# Shaping an antibody against an Xre/MbcA/ParS-like antitoxin domain

Near the target's C-terminus, a single tyrosine lay against both chains of the starting antibody Fv. The target was an antitoxin Xre/MbcA/ParS-like toxin-binding domain-containing protein from Fluviicola sp. RIFCSPHIGHO2_12_FULL_43_24. All structures and binding outcomes here were computed, and none was measured.

Target sequence: MIGQKHIFKNIPNSMNDTDILMHLQGEKVNWEYVQTLKESTQFKDEVLSGWLNVSVKTFRSYKKPDQEIDINIKEHVLLLLSLVQHGKKIFRSMEKFGEWLNSENFYFNKKAPIDYLKTITGIRFIDDRLTAMEYGDNV

Starting Fv: VH: QVKLVESGGGVVQPGRSLRLSCEASGFTFSDYGMHWVRQAPGKGLEWVAVIRAKGNKKYYADSVKGRFTISRDNSKNTVFMQMDSLRAEDTAVYYCHRLRVTGNYLESYWGQGTLVTVSS VL: DIQMTQSPSTLSASVGDRVTITCRASQFIYDLVAWYQQKPGKAPKLLIYKADTLESGVPSRFSGSGSETHFTLTISSLQPDDVATYYCQEVFYIPPTFGQGTKVEIK

The two are predicted to dock like this:
Amino acid sequence: MIGQKHIFKNIPNSMNDTDILMHLQGEKVNWEYVQTLKESTQFKDEVLSGWLNVSVKTFRSYKKPDQEIDINIKEHVLLLLSLVQHGKKIFRSMEKFGEWLNSENFYFNKKAPIDYLKTITGIRFIDDRLTAMEYGDNV
Amino acid sequence: QVKLVESGGGVVQPGRSLRLSCEASGFTFSDYGMHWVRQAPGKGLEWVAVIRAKGNKKYYADSVKGRFTISRDNSKNTVFMQMDSLRAEDTAVYYCHRLRVTGNYLESYWGQGTLVTVSS
Amino acid sequence: DIQMTQSPSTLSASVGDRVTITCRASQFIYDLVAWYQQKPGKAPKLLIYKADTLESGVPSRFSGSGSETHFTLTISSLQPDDVATYYCQEVFYIPPTFGQGTKVEIK
């Protein structure tokens, strides 16, 4: 009997459009994905719903077994999970990655990396920066 | 006090191999990714390859992919580039480069370069 | 990979002239660009990082500006010691890409 899969096992550190499409076709992206995002990041519902551009009420409704999640929200959640996995690998902990996400950065025009997570383009922008940091190493 | 010293350049015929070395001092080498950058005579700077601090990820310019191999020995503070199937177009000064963006500034340190000449 | 398009390729000016060199990135790189000076037979020397921040020890006649995709290096009053080739490099992505260079000469 295969036990409950850890969501992160099937999510690469970087997801291109094909990876997202394949994942959405092969897996049910439901509340378990959203819950994994909450638990791994420890961000509040207000923050996460703000990134996904939904009300807190709508966000919390995703717990319901019969609640469908819009395809755009599923895509956004997958990319956030991929970003979290990538950031945790680089910073060695979610605590340190969270600190980096919330810090105003000199090279982001004094905006924090977390301010870019409302859009797919912003998430990819931050992920590309994380990739470059891997090669200069961030320790 | 950061110091990078390249060696292993020379004159070789097309199709032959060379191994470049870059010996580092003045910093904790094992904490930093390392790059190779080359410059053909009279031409611009061309990025060639990078290796992560632990050596577990590498990336290459398309022009050298499959022919060049970057590696490192952190116990010797040395990054290497094995250059196989050399072509005339690979003739260049090869620089070792430590490049890292920090929150406050850019770390950009260069060696003096080693010349590789590929000719008949 | 992104492209850094540097112009002009060569520039000839008189001592005391204001000189401007440009780089355009093919993708958004915010302000993560460096400018280098290189003299013959020498390694590149960092002049400017983060688009507009002068490296320690670099003369104040050098300045940088720009953000996002459009960047400039300016020499407010060209001196004989400034005869060199100048390169931009984006440091946002992997690989970190160079412009093709601008050779600055005195008439």
């Amino acid at each position: 009997m295969i036990g409950q899969k850890h969501i992160f096992k099937n999510i690469p550190n970087s997801m291109n459009d094909t990876d997202i499409l394949m994942h959405l076709q092969g897996e049910k992206v439901n509340w378990e994905y959203v819950q994994t995002l909450k638990e791994s990041t420890q961000f509040k519902d207000e923050v996460l719903s703000g990134w996904l551009n939904v009300s807190v009420k709508t966000f919390r409704s995703y717990k319901k077994p019969d609640q469908e999640i819009d395809i755009n929200i599923k895509e956004h959640v997958l990319l956030l999970l991929s970003l979290v996995q990538h950031g945790k690998k680089i910073f060695r902990s979610m605590e340190k990655f969270g600190e980096w996400l919330n810090s105003e950065n000199f090279y982001f025009n004094k905006k924090a990396p977390i301010d870019y997570l409302k859009t797919i383009t912003g998430i990819r922008f931050i992920d590309d920066r994380l990739t470059a940091m891997e090669y200069g190493d961030n320790v | 006090q950061v110091k990078l010293v390249e060696s292993g350049g020379g004159v070789v015929q097309p199709g032959r191999s060379l191994r470049l070395s870059c010996e580092a001092s003045g910093f904790t080498f094992s904490d930093y990714g390392m790059h190779w950058v080359r410059q053909a005579p009279g031409k611009g700077l061309e990025w060639v390859a990078v290796i992560r601090a632990k050596g577990n990820k590498k990336y290459y310019a398309d022009s050298v992919k499959g022919r060049f191999t970057i590696s490192r020995d952190n116990s010797k503070n040395t990054v290497f580039m094995q250059m196989d199937s050399l072509r005339a177009e690979d003739t260049a000064v090869y620089y070792c480069h430590r490049l890292r963006v920090t929150g406050n500034y850019l770390e950009s340190y260069w060696g003096q370069g080693t010349l590789v000449t590929v000719s008949s | 990979d992104i492209q850094m398009t540097q112009s002009p390729s060569t520039l000839s000016a008189s001592v005391g002239d204001r000189v401007t060199i440009t780089c355009r990135a093919s993708q958004f790189i915010y302000d993560l660009v460096a400018w280098y000076q290189q003299k013959p037979g020498k390694a590149p020397k960092l002049l400017i990082y983060k688009a507009d921040t002068l490296e320690s020890g670099v003369p104040s006649r050098f300045s940088g500006s720009g953000s996002e995709t459009h960047f400039t290096l300016t020499i407010s009053s060209l001196q004989p010691d400034d005869v060199a080739t100048y390169y931009c490099q984006e440091v946002f992505y992997i690989p970190p890409t160079f412009g093709q260079g601008t050779k600055v000469e005195i008439k």

Numbering runs sequentially along each chain. Antibody residues are marked HC (heavy chain) or LC (light chain), and unmarked residues, like that tyrosine, Y135, are the target's.

## 1. LC Y30S and LC I94F

The binder bearing LC Y30S and LC I94F was predicted to fall far short of the starting design. LC Y30 had touched Y107, F108, N109, Y116 and F125, while LC I94 met A132 and Y135. The variant could not be placed reliably, so its contacts were unknown.

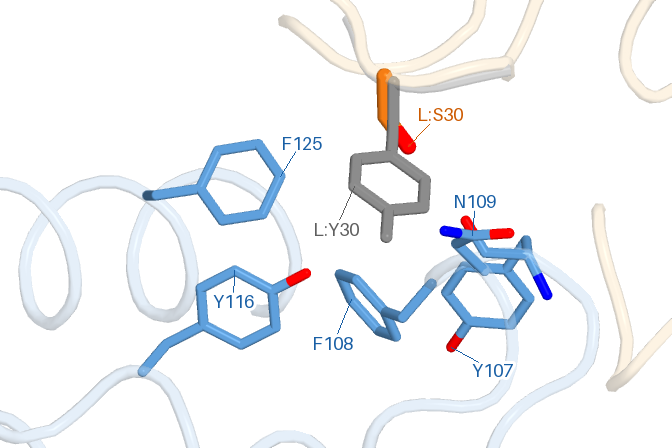
LC Y30S overlaid on the earlier pose near Y107, F108, Y116 and F125, with the old side chain gray, the new orange and the target blue. Only one of the repeated predictions is pictured each time, with dashes for its possible hydrogen bonds; some don't hold up in repeat predictions, and the text doesn't count them.

## 2. HC G103D and LC Y93K

HC G103D with LC Y93K was expected to raise affinity. The lysine kept the tyrosine's contact with helical D128 and added a salt bridge, a plausible source of the gain. HC 103 only grazed F106 and Y107 before and after. Both mutations were carried forward as the current lead.

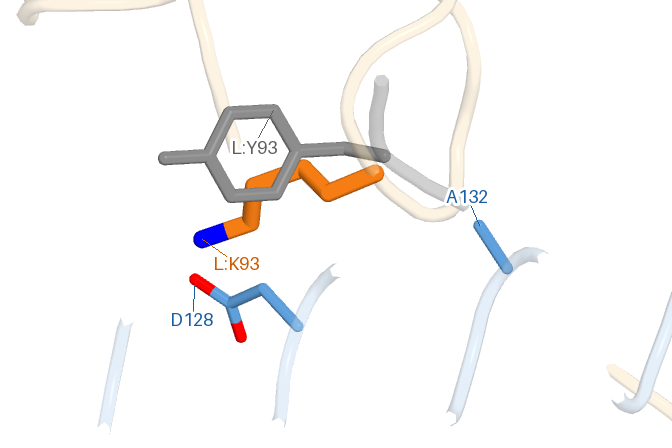
LC Y93K beside D128 and A132.

## 3. LC Y30F and LC L32F

LC Y30F with LC L32F probably made a much better binder, by prediction. In CDR-L1, LC F30 gave up a hydrogen bond to Y116 but lay against F108, Y116 and F125. LC F32 reached beyond the leucine's Y107 contact to F108 and R129. The two rings seemed to suit this aromatic patch, and both joined the current lead.

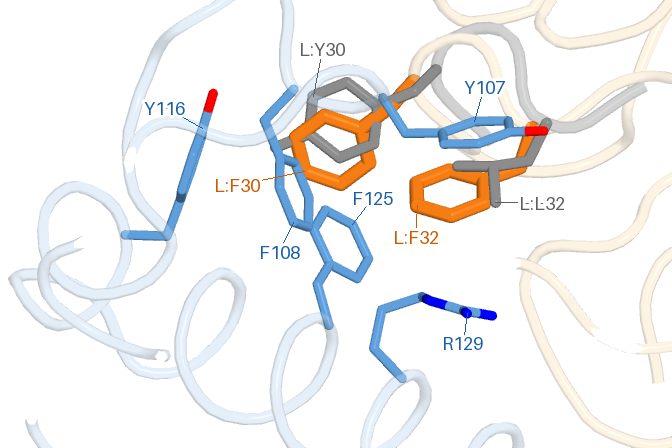
LC Y30F and LC L32F among Y107, F108, Y116, F125 and R129.

## 4. LC F32L and LC F92I

Against the current lead, the LC F32L and LC F92I variant lost heavily on predicted affinity. Leucine no longer reached F108. In CDR-L3, LC F92 had rested on F125, D128 and R129, which isoleucine merely brushed. Flat rings may cover these surfaces better than branched side chains.

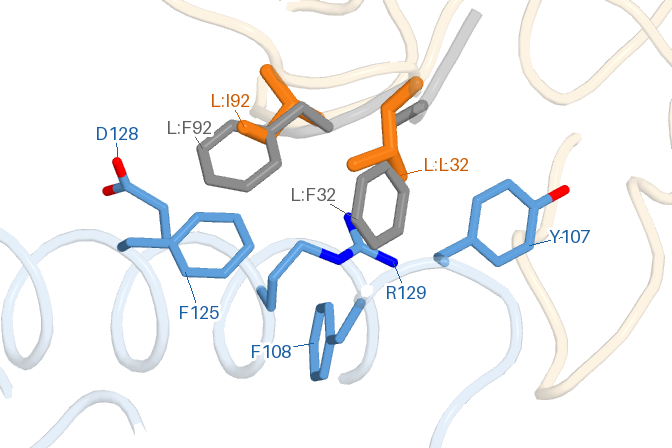
LC F92I and LC F32L near Y107, F108, F125, D128 and R129.

## 5. HC Y32E and LC Y49R

With HC Y32E and LC Y49R, predicted binding dropped sharply. Glutamate lost the tyrosine's packing and hydrogen bond with N138, and the framework arginine lost contact with F106. HC R100 also let go of G136 and D137, suggesting a looser hold on the target's tail.

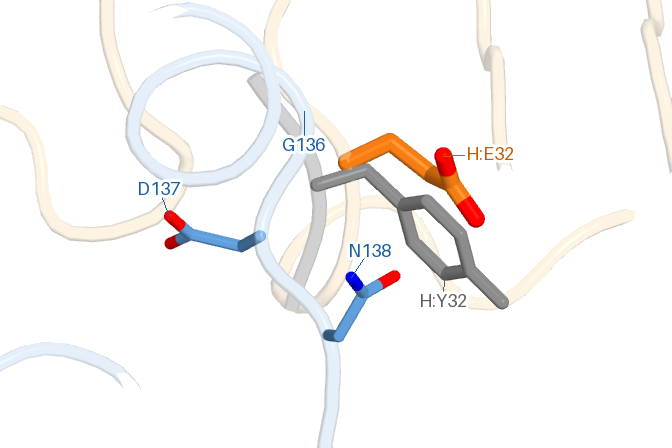
HC Y32E beside G136, D137 and N138.

## 6. LC F92W and LC I94S

The binder bearing LC F92W and LC I94S badly underperformed the current lead in prediction. Tryptophan kept the phenylalanine's contacts and added F108, while serine kept Y135 but lost A132. The lost hydrophobic contact or the bulkier ring could have been responsible.

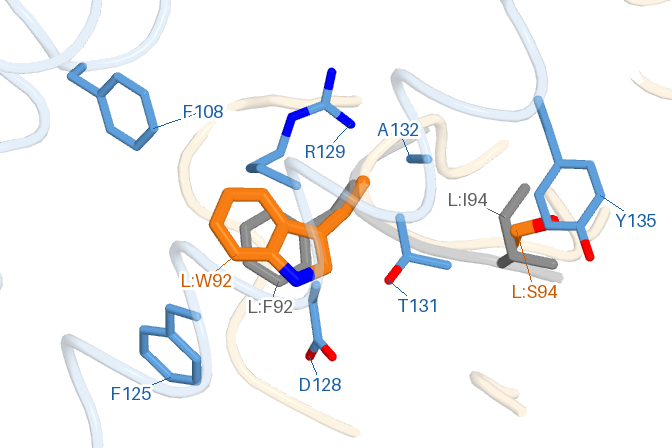
LC F92W and LC I94S near F108, F125, R129, A132 and Y135.

## 7. HC R52K and LC F32N

HC R52K with LC F32N was expected to lower affinity greatly. Lysine kept the arginine's salt bridge to E134 but not the one to D137. Asparagine formed hydrogen bonds to R129 and the Y107 backbone but lost F108, so polar bonds may have been a poor substitute for the ring.

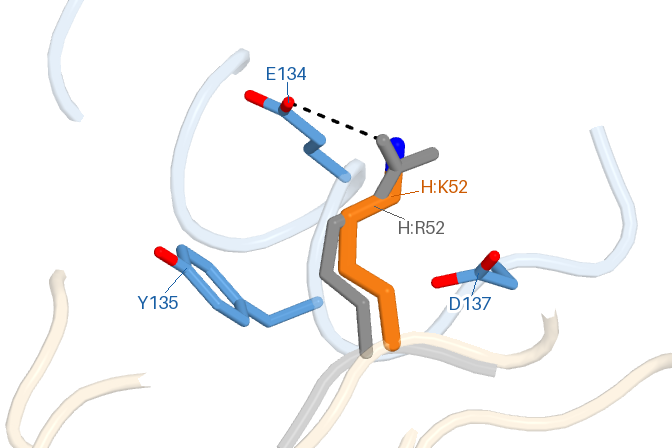
HC R52K beside E134, Y135 and D137.

## 8. HC K54Y and LC F28M

HC K54Y with LC F28M was probably neutral for predicted binding, and the current lead stayed. Tyrosine removed a positive charge near R92 but hardly touched the target. Methionine took over the phenylalanine's contact with F125, suggesting that another hydrophobic side chain could serve there.

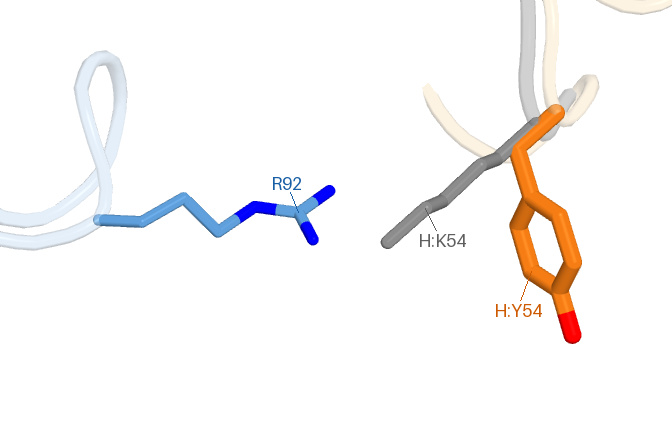
HC K54Y near R92.

## 9. LC F32K and LC I94P

Against the current lead, the LC F32K and LC I94P variant lost by a wide margin on predicted affinity. No dependable pose emerged. Lysine might have been repelled by R129, which the ring had touched, and proline might have distorted CDR-L3.

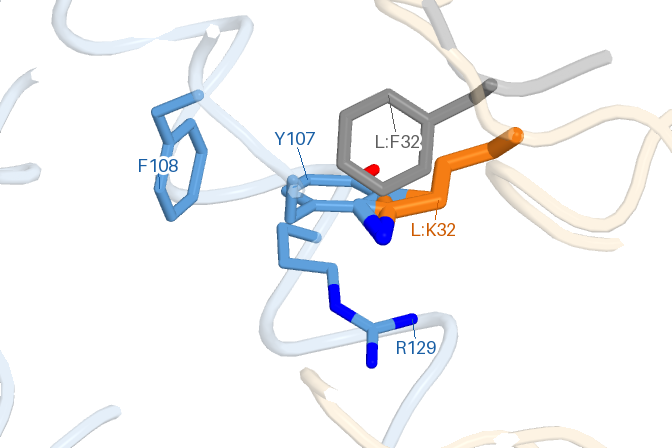
LC F32K near Y107, F108 and R129.

## 10. HC I51R and HC R52P

With HC I51R and HC R52P, predicted binding stayed put, as did the current lead. HC 51 remained peripheral. Proline kept Y135 but gave up the salt bridges to E134 and D137. New backbone hydrogen bonds, from HC K54 to D137 and HC K57 to Y135, may have compensated.

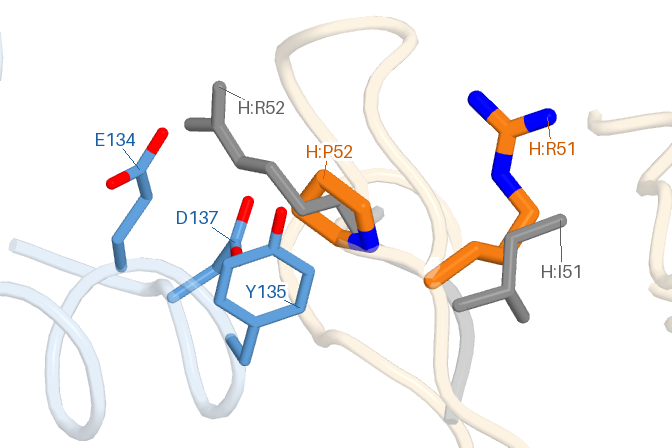
HC R52P and HC I51R near E134, Y135 and D137.

## 11. HC R100Y and LC F92M

The binder bearing HC R100Y and LC F92M was predicted to trail the current lead by far. In CDR-H3, tyrosine held N138 but lost the arginine's contacts with G136 and the D137 backbone. Methionine kept F125 and R129 but missed D128. Either loss could have mattered.

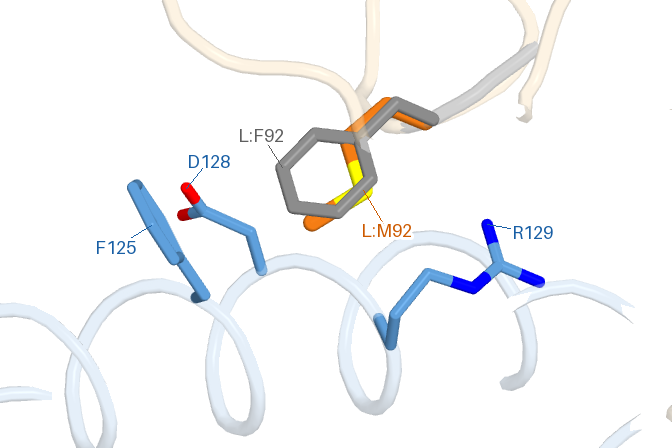
LC F92M beside F125, D128 and R129.

## 12. HC Y32M and LC Y49S

HC Y32M with LC Y49S was expected to lower affinity. Methionine still touched N138 but without the hydrogen bond, and serine lost F106. The drop was milder than with charges at these positions in variant 5, perhaps because some N138 packing survived.

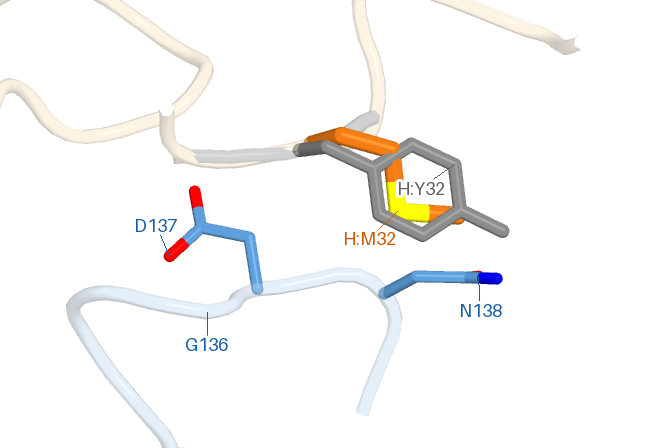
HC Y32M beside G136, D137 and N138.

## 13. HC V101F and LC F92Y

HC V101F with LC F92Y probably made a much worse binder, by prediction. HC F101 touched Y107 as valine had, and LC Y92 kept its predecessor's contacts while adding a hydrogen bond to D128. The contacts did not explain the drop.

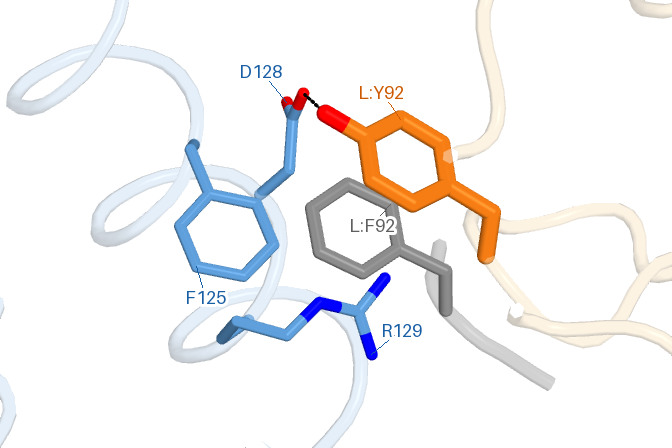
LC F92Y beside F125, D128 and R129.

## 14. LC F30Y and LC I94W

Against the current lead, the LC F30Y and LC I94W variant lost badly on predicted affinity. Tyrosine retained only F125, losing F108 and Y116. Tryptophan lost A132, and HC K57 came away from E134 and Y135, hinting that the large ring crowded that corner.

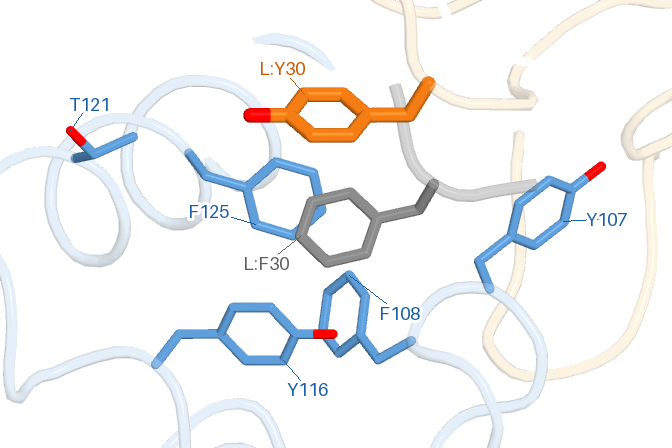
LC F30Y near Y107, F108, Y116 and F125.

## 15. LC D31Y and LC F92I

With LC D31Y and LC F92I, predicted binding fell steeply. Tyrosine preserved a hydrogen bond to N109 and added packing there and on Y107. Isoleucine stopped packing against D128 and R129, much as in variant 4, making it the likelier cause.

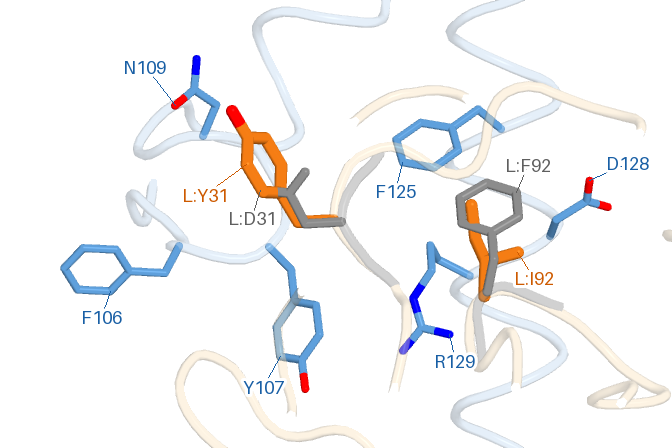
LC F92I and LC D31Y near Y107, N109, F125, D128 and R129.

## 16. LC F30Y and LC F92M

The binder bearing LC F30Y and LC F92M was predicted to underperform the current lead. Tyrosine lost F108, as did neighboring LC F32, and methionine no longer packed against D128 or R129. Thinner coverage of the patch probably contributed.

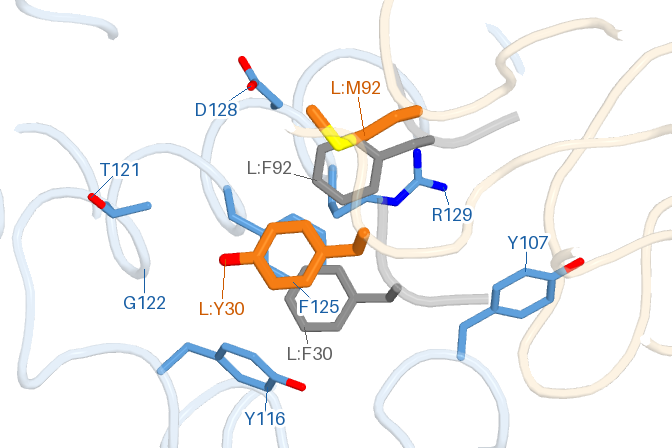
LC F92M and LC F30Y near Y107, Y116, F125, D128 and R129.

## What this target wants

Variant 3 was the best overall, carrying HC G103D, LC Y30F, LC L32F and LC Y93K. Its modelled interface was confident, and its predicted binding was far better than the start's.

Final Fv: VH: QVKLVESGGGVVQPGRSLRLSCEASGFTFSDYGMHWVRQAPGKGLEWVAVIRAKGNKKYYADSVKGRFTISRDNSKNTVFMQMDSLRAEDTAVYYCHRLRVTDNYLESYWGQGTLVTVSS VL: DIQMTQSPSTLSASVGDRVTITCRASQFIFDFVAWYQQKPGKAPKLLIYKADTLESGVPSRFSGSGSETHFTLTISSLQPDDVATYYCQEVFKIPPTFGQGTKVEIK

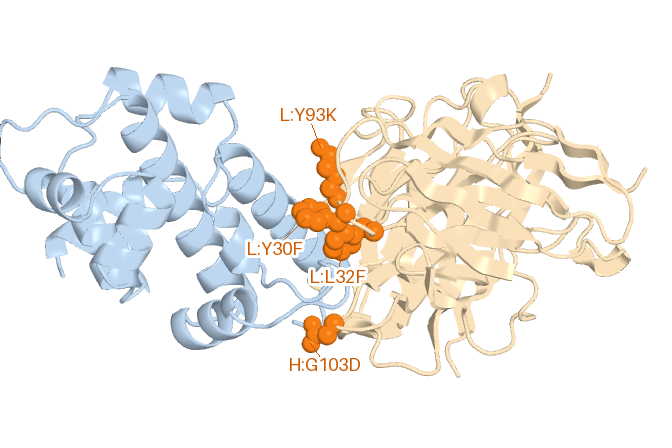
The final complex, with the target pale blue, the binder pale orange and the changed side chains as orange spheres.

The predictions favored phenylalanines at LC 30, 32 and 92, covering Y107, F108, Y116, F125 and the side chain of R129. They also favored lysine at LC 93 beside D128, although its salt bridge did not persist in the final model, and isoleucine at LC 94 against A132 and Y135. The best design kept HC Y32 and HC R100 on the target's tail and LC Y49 on F106.

Mutations always came in pairs, so single-position preferences remain inferences. With that caveat, the predictions favored avoiding polar or smaller side chains at LC 32, charges at HC 32 and LC 49, and any of the replacements tried at LC 92 or 94, even aromatic ones. HC 51, 52 and 54 and LC 28 appeared to leave more room for change.